User: The target is a nuclear transport factor 2 family protein from Myxococcota, possibly a single domain of it. Where does this 70-residue minibinder sit?
Target: MRSYLPSVLALALGLSVLSGCSKTFIPNTDVEDTSDNRRIVKFCEEYRHAVEEKNVGKILGLVSPRYFEDGGNTKDDDDIDYEGLKQFLTGNFAKTEGIRYEIRYRRVTVTPSSRVYIDYTFSASWRIPGVKAEEWKHAVADNRLELVPDGESYKIVAGL
Starting binder: GISEEIFKKLEESGFLLRIFAIINFELMEYILEAKEEGNEEKAKELEKYLMQGDKNDYFMKFFRKFLKEQ

Co-folded model of the target and the binder:
Amino acid sequence: MRSYLPSVLALALGLSVLSGCSKTFIPNTDVEDTSDNRRIVKFCEEYRHAVEEKNVGKILGLVSPRYFEDGGNTKDDDDIDYEGLKQFLTGNFAKTEGIRYEIRYRRVTVTPSSRVYIDYTFSASWRIPGVKAEEWKHAVADNRLELVPDGESYKIVAGL
Amino acid sequence: GISEEIFKKLEESGFLLRIFAIINFELMEYILEAKEEGNEEKAKELEKYLMQGDKNDYFMKFFRKFLKEQ
Repeated sequence: MRSYLPSVLALALGLSVLSGCSKTFIPNTDVEDTSDNRRIVKFCEEYRHAVEEKNVGKILGLVSPRYFEDGGNTKDDDDIDYEGLKQFLTGNFAKTEGIRYEIRYRRVTVTPSSRVYIDYTFSASWRIPGVKAEEWKHAVADNRLELVPDGESYKIVAGL
Repeated sequence: GISEEIFKKLEESGFLLRIFAIINFELMEYILEAKEEGNEEKAKELEKYLMQGDKNDYFMKFFRKFLKEQ
């Protein structure tokens, strides 16, 4: 096959132009394989692993401390802020059992303001805490995670 | 089952809110079953796993709203 490289390369380039560009996807996703998208998916995998580890400190480290304050401060009625999230997760995450959280990344969109939307399908499994039965519960659903840039990484601002 | 129904009602919410809500509802079903069987000791043990929070936190506001719509 490579023995015809000069002629085959010229023909292959011509065929590629005629057939259009093929998209290359990050393995096991529907997301186009670019360096930016790989960094975004890697960040989302850090979040996913922190959830499965039940590591509240890691989760909170991935969340913007200004999660809510960047939306303008005209309302107290939509008032889960970073501290409320921290208190809830700290008090309750340890009570959960066997959370498994798998993600199929569908699309990454970067807005002109640099906000990142990640649309994904998750497959989750869990057990009922305190029950001795070995029954696993399951769900599959769609979600959107929203990020903003933070230095060379990101912070989550919505969709936890 | 009830978990799938709850997930449908929570479709506009993030993953963590959905998971915590469904676990809590499933656990309440086991607690009610234990009480119906007269097993108060089992019911008390399971109640220790019920999720708690300030009424102003995001999860508890949603959870209370969901119960009112039932």

Reply: It lies across a largely hydrophobic site formed by the target's helices (V51, F88, L89, F93), strands (Y101, F122, W126, I128) and loops (V131, L160). All structures and binding effects here are computed, not measured. Each design is compared with the template, the best binder so far. Residues belong to the binder unless I call them the target's.

User: Is R18D+F59N a gain or a loss for binding?

Reply: A large predicted loss. D18 still hydrogen-bonds to target N143 but loses arginine's bond to the backbone of target D142, while N59 gives up the contact with target F88. The binder shifts, and F15 leaves target Y101, F122 and A124. Either substitution could be responsible.

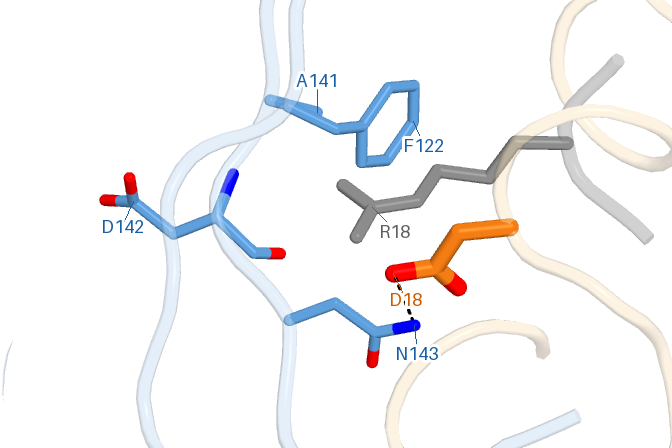
R18D near target F122, D142 and N143, with the old side chain gray, the new one orange and target residues blue. Dashes in these pictures mark polar contacts in a single prediction; a bond that most other predictions lack is treated as absent in the text.

User: What would you expect from E26G?

Reply: Expect roughly unchanged binding. Glycine loses the hydrogen bond to target W126 and only grazes target I128, so the glutamate's contacts appear dispensable here.

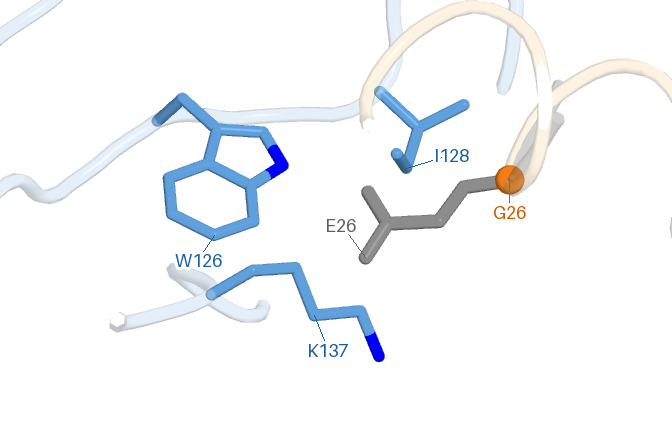
E26G with target W126, I128 and K137.

User: Say whether F7L+I19N raises binding.

Reply: It doesn't; predicted binding falls sharply. Position 7 has no lasting target contact either way. N19 still meets target W126, but L16 and E26 lose hydrogen bonds to the target. A polar amide probably suits that ring less than isoleucine does, though F7L may also contribute.

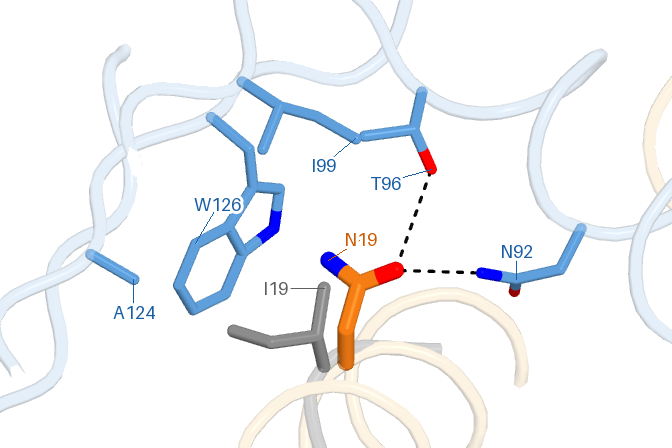
I19N with target T96, A124 and W126.

User: Does Y49N improve binding, or is it a liability?

Reply: Neither; it is predicted to be neutral. Tyrosine rests against target P129 and G130. Asparagine keeps the proline contact and hydrogen-bonds to its backbone, perhaps offsetting the lost ring.

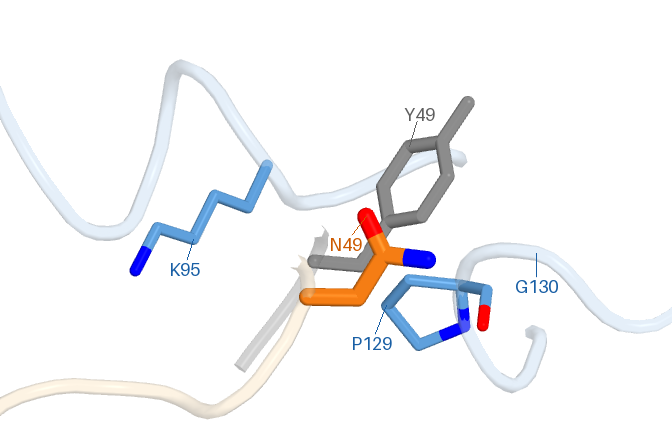
Y49N with target K95, P129 and G130.

User: Is F59K a gain or a loss?

Reply: A large loss, by prediction. Phenylalanine lies against target F88, which lysine hardly reaches, and L16 and F20 lose target L89. A charged side chain may disrupt hydrophobic packing at the interface or within the binder.

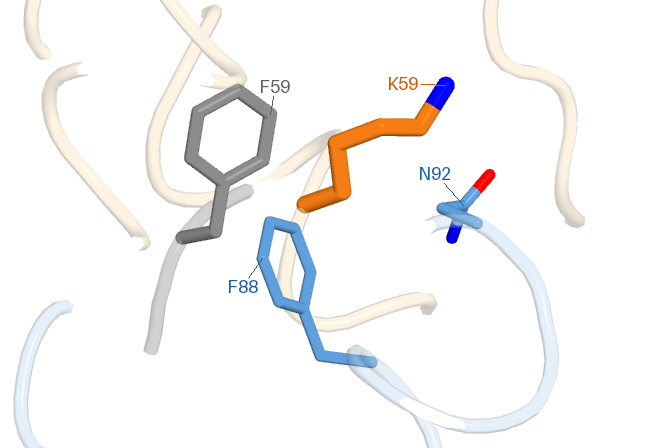
F59K with target F88 and N92.

User: What should I expect with Y49I?

Reply: Expect about the same binding. The binder repositions, and isoleucine touches target K95 and P129. Like asparagine, it retains the proline contact, suggesting that an aromatic ring is optional here.

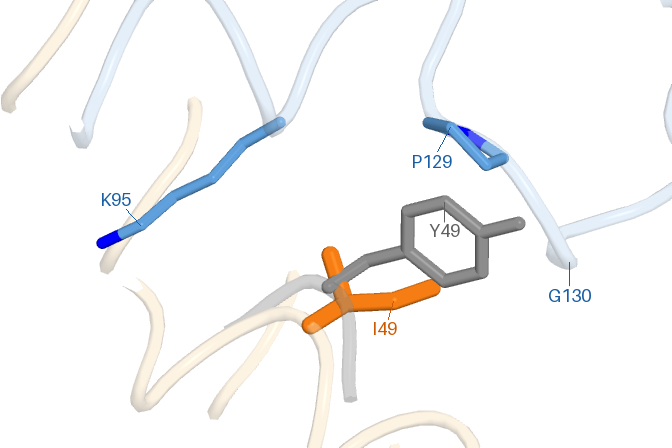
Y49I with target K95, P129 and G130.

User: Does I23T+L27I raise binding?

Reply: It does, in the model, and this becomes the template. I23 lay against target W126 and P129; T23 hydrogen-bonds to target W126 and touches target K95 and I128. Position 27 moves from target I128 to target K95 as the binder resettles. Threonine's hydroxyl may replace the bond that E26 now loses to that tryptophan, but neither substitution can be credited alone.

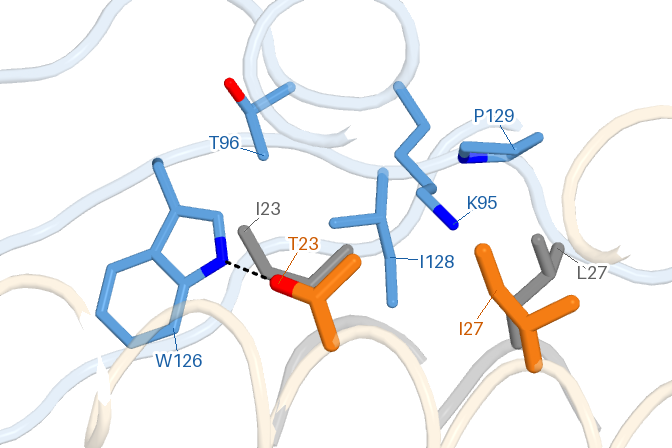
I23T+L27I with target K95, W126, I128 and P129.

User: Is L16H an improvement or a liability?

Reply: A severe predicted liability. Leucine nestles among target V51, F93 and L160, with a backbone hydrogen bond to the last. Histidine holds no stable contact, and the binder moves. Its polar ring probably fits this greasy pocket poorly.

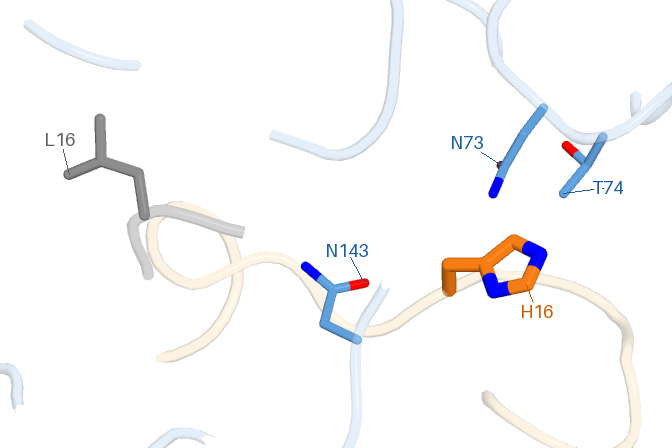
L16H with target N73, T74 and N143, the old binder overlaid on the new pose.

User: Would you call A34Q a gain or a loss?

Reply: Seemingly a heavy loss in the prediction. Alanine touches target V131, whereas glutamine makes no lasting contact, and F20 loses target L89. The position may need a small side chain, though these contacts hardly explain so large a drop.

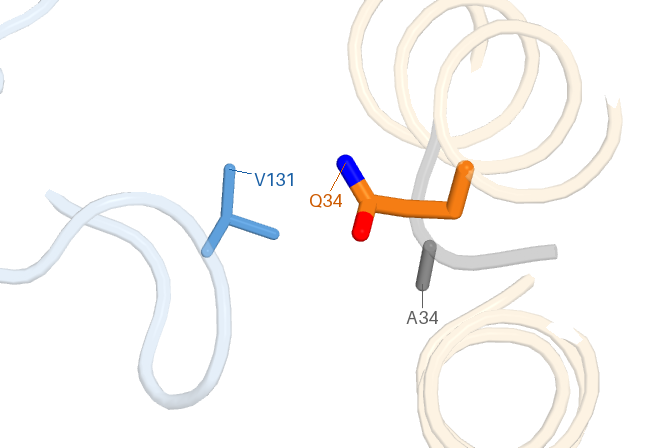
A34Q with target V131.

User: What would E37T do?

Reply: Expect little change in binding. Glutamate only brushes target V131 and K132, so threonine's lack of contact probably costs little.

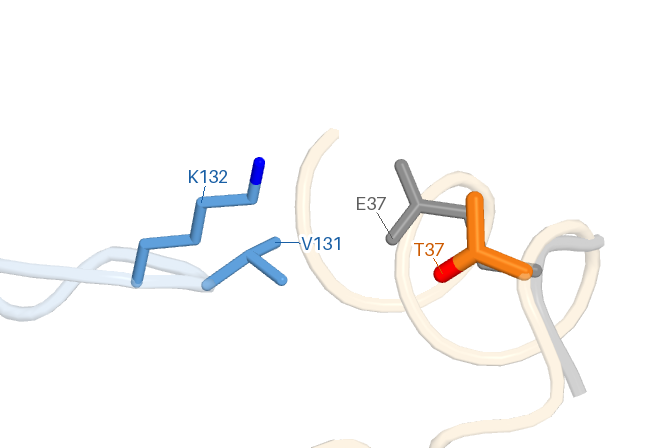
E37T with target V131 and K132.

User: Say whether L16V+L46T raises binding.

Reply: It doesn't; it lowers predicted binding greatly. V16 keeps target V51 and the backbone bond, and reaches target Y47, but loses its packing with target F93 and L160. Position 46 slides from target P129 to target V131. Valine may underfill the pocket, though the two effects cannot be separated.

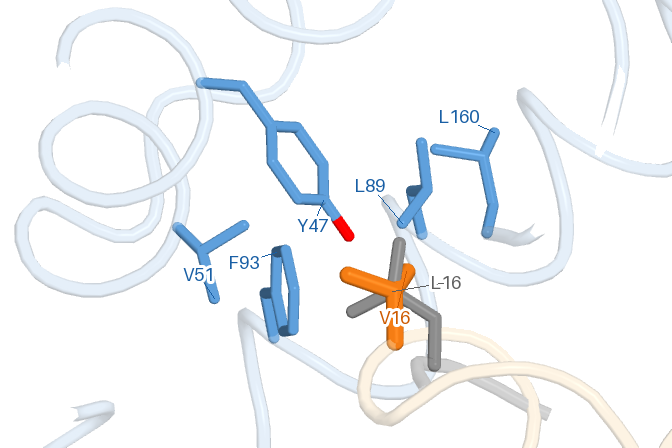
L16V with target Y47, V51, F93 and L160.

User: Does L17Q help or hurt?

Reply: It improves predicted binding and joins the template. Leucine leaned on target F88; glutamine only skims target F88 and L160. Meanwhile Q52 gains a contact with target G91 and a backbone hydrogen bond with target K95, and F59 leaves target F88. The benefit may be indirect, since position 17's own contacts don't explain it.

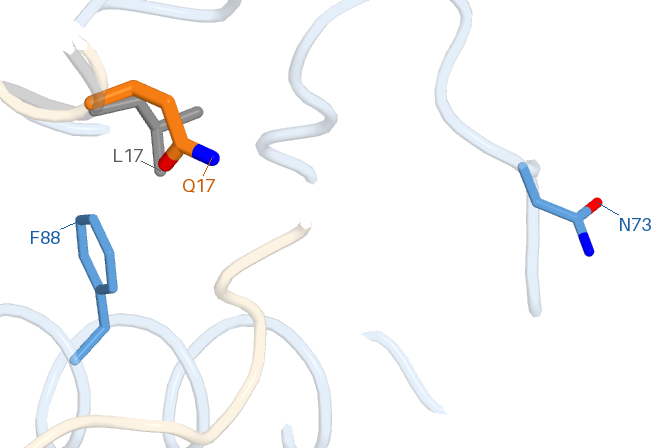
L17Q with target N73 and F88.

User: With Q17 in place, is L16H a gain or a loss?

Reply: A large predicted loss. Leucine still sits among target V51, F93 and L160, but the histidine design has no reliable placement, so its contacts cannot be interpreted.

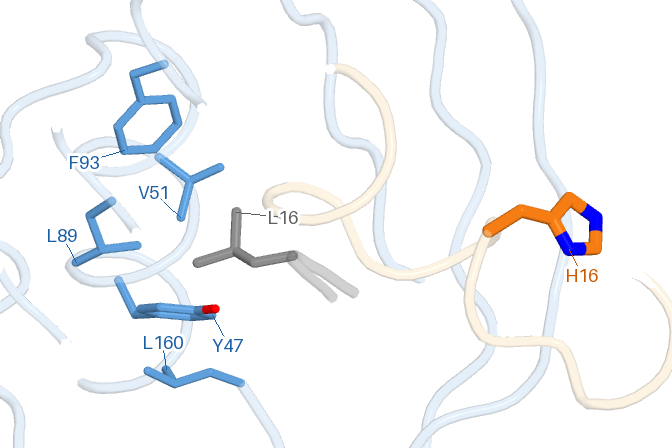
L16H overlaid on the template's pose, with target V51, F93 and L160.

User: What would you expect from G14T?

Reply: Expect stronger binding; this is the new template. Glycine, in the loop before the second helix, scarcely meets the target. Threonine fits against target E69, G159 and L160 and hydrogen-bonds to the backbone of that leucine, plausibly anchoring the loop. The binder shifts: L16 gains target F88 and L89 but leaves target V51, K9 bonds to the backbone of target G71, and F15 loses its backbone bond to target L160.

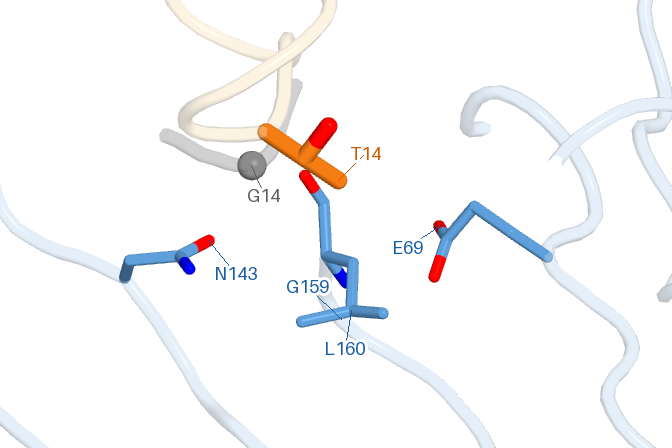
G14T with target E69, G159 and L160.

User: Does L16H raise binding on this template?

Reply: It doesn't; predicted binding drops, though less steeply than before. Histidine keeps leucine's neighbors, target F88, L89, F93 and L160, and hydrogen-bonds to target Y47 and N92, but loses the backbone bond to target L160. The new bonds apparently don't repay burying a polar ring.

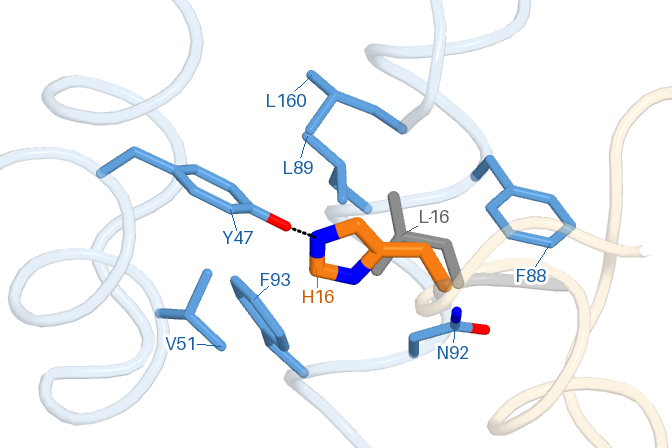
L16H with target Y47, F88, L89, N92, F93 and L160.

User: Is L46V an improvement or a liability?

Reply: A liability, as modelled. Leucine covers target P129 and G130, while valine merely grazes target V131. The binder moves, and T14 loses its hydrogen bond to target L160. As with threonine earlier, the shorter side chain loses the proline, suggesting that reach matters.

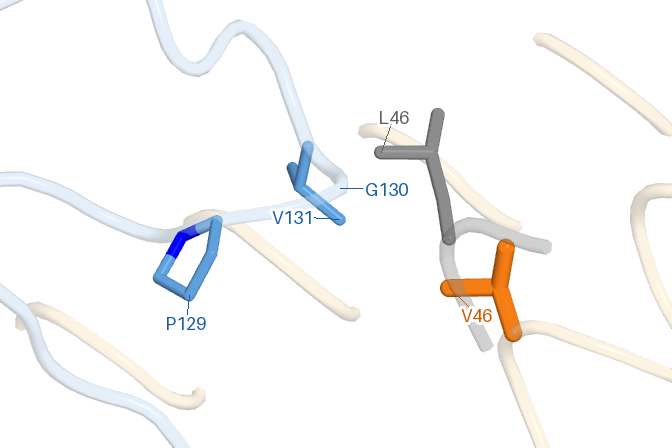
L46V with target P129, G130 and V131.

User: Is F59R a gain or a loss?

Reply: A large predicted loss, although neither side chain has a lasting target contact now. Elsewhere, I27 and Y30 lose target I128, and E26 approaches the like-charged target E135. Since the asparagine and lysine designs also fare badly, F59 probably supports the binder's own fold.

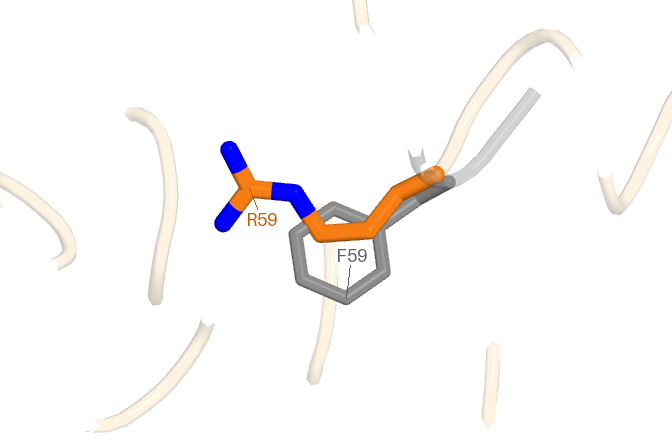
F59R, with no target residue close enough to draw.

User: Which design is best overall?

Reply: The one carrying G14T+L17Q+I23T+L27I. It is predicted to bind far better than the start, with a confidently modelled interface.
Final binder: GISEEIFKKLEESTFLQRIFAITNFEIMEYILEAKEEGNEEKAKELEKYLMQGDKNDYFMKFFRKFLKEQ

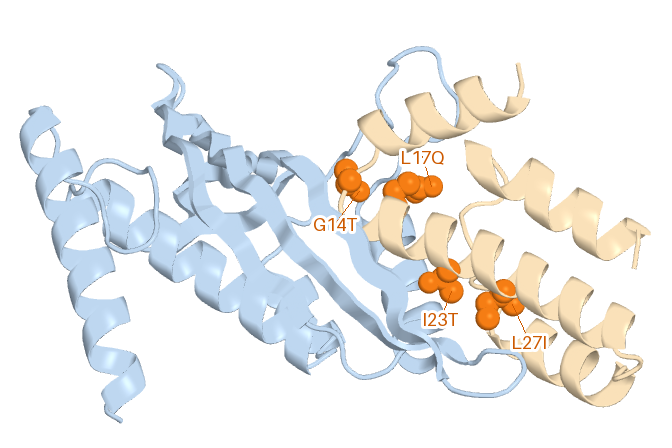
The final complex, with the target pale blue, the binder pale orange and the side chains changed from the start as orange spheres.

User: What does this target want from a binder?

Reply: The predictions favor a hydrophobic center with hydrogen bonds around it. Leucine at 16 fills the pocket of target F88, L89, F93 and L160, and threonine at 14 bonds to the target backbone beside it. F15 covers target V51, Y101, F122 and A124, and F20 meets target F88, though neither is varied here. R18 lies along target F122 and I19 against target W126; both seem worth keeping, on evidence from paired substitutions only.

Farther along, the predictions favor T23 and I27 together, with the threonine bonding to target W126 and both touching target I128. They also favor leucine's reach at 46, over target P129 and G130, and glutamine over leucine at 17. Positions 26, 37 and 49 tolerate the changes tried, although E26 ends up in a salt bridge with target K137.

They disfavor histidine at 16, shorter side chains at 46, glutamine in place of A34, and polar or charged replacements for F59, even when that residue is away from the target.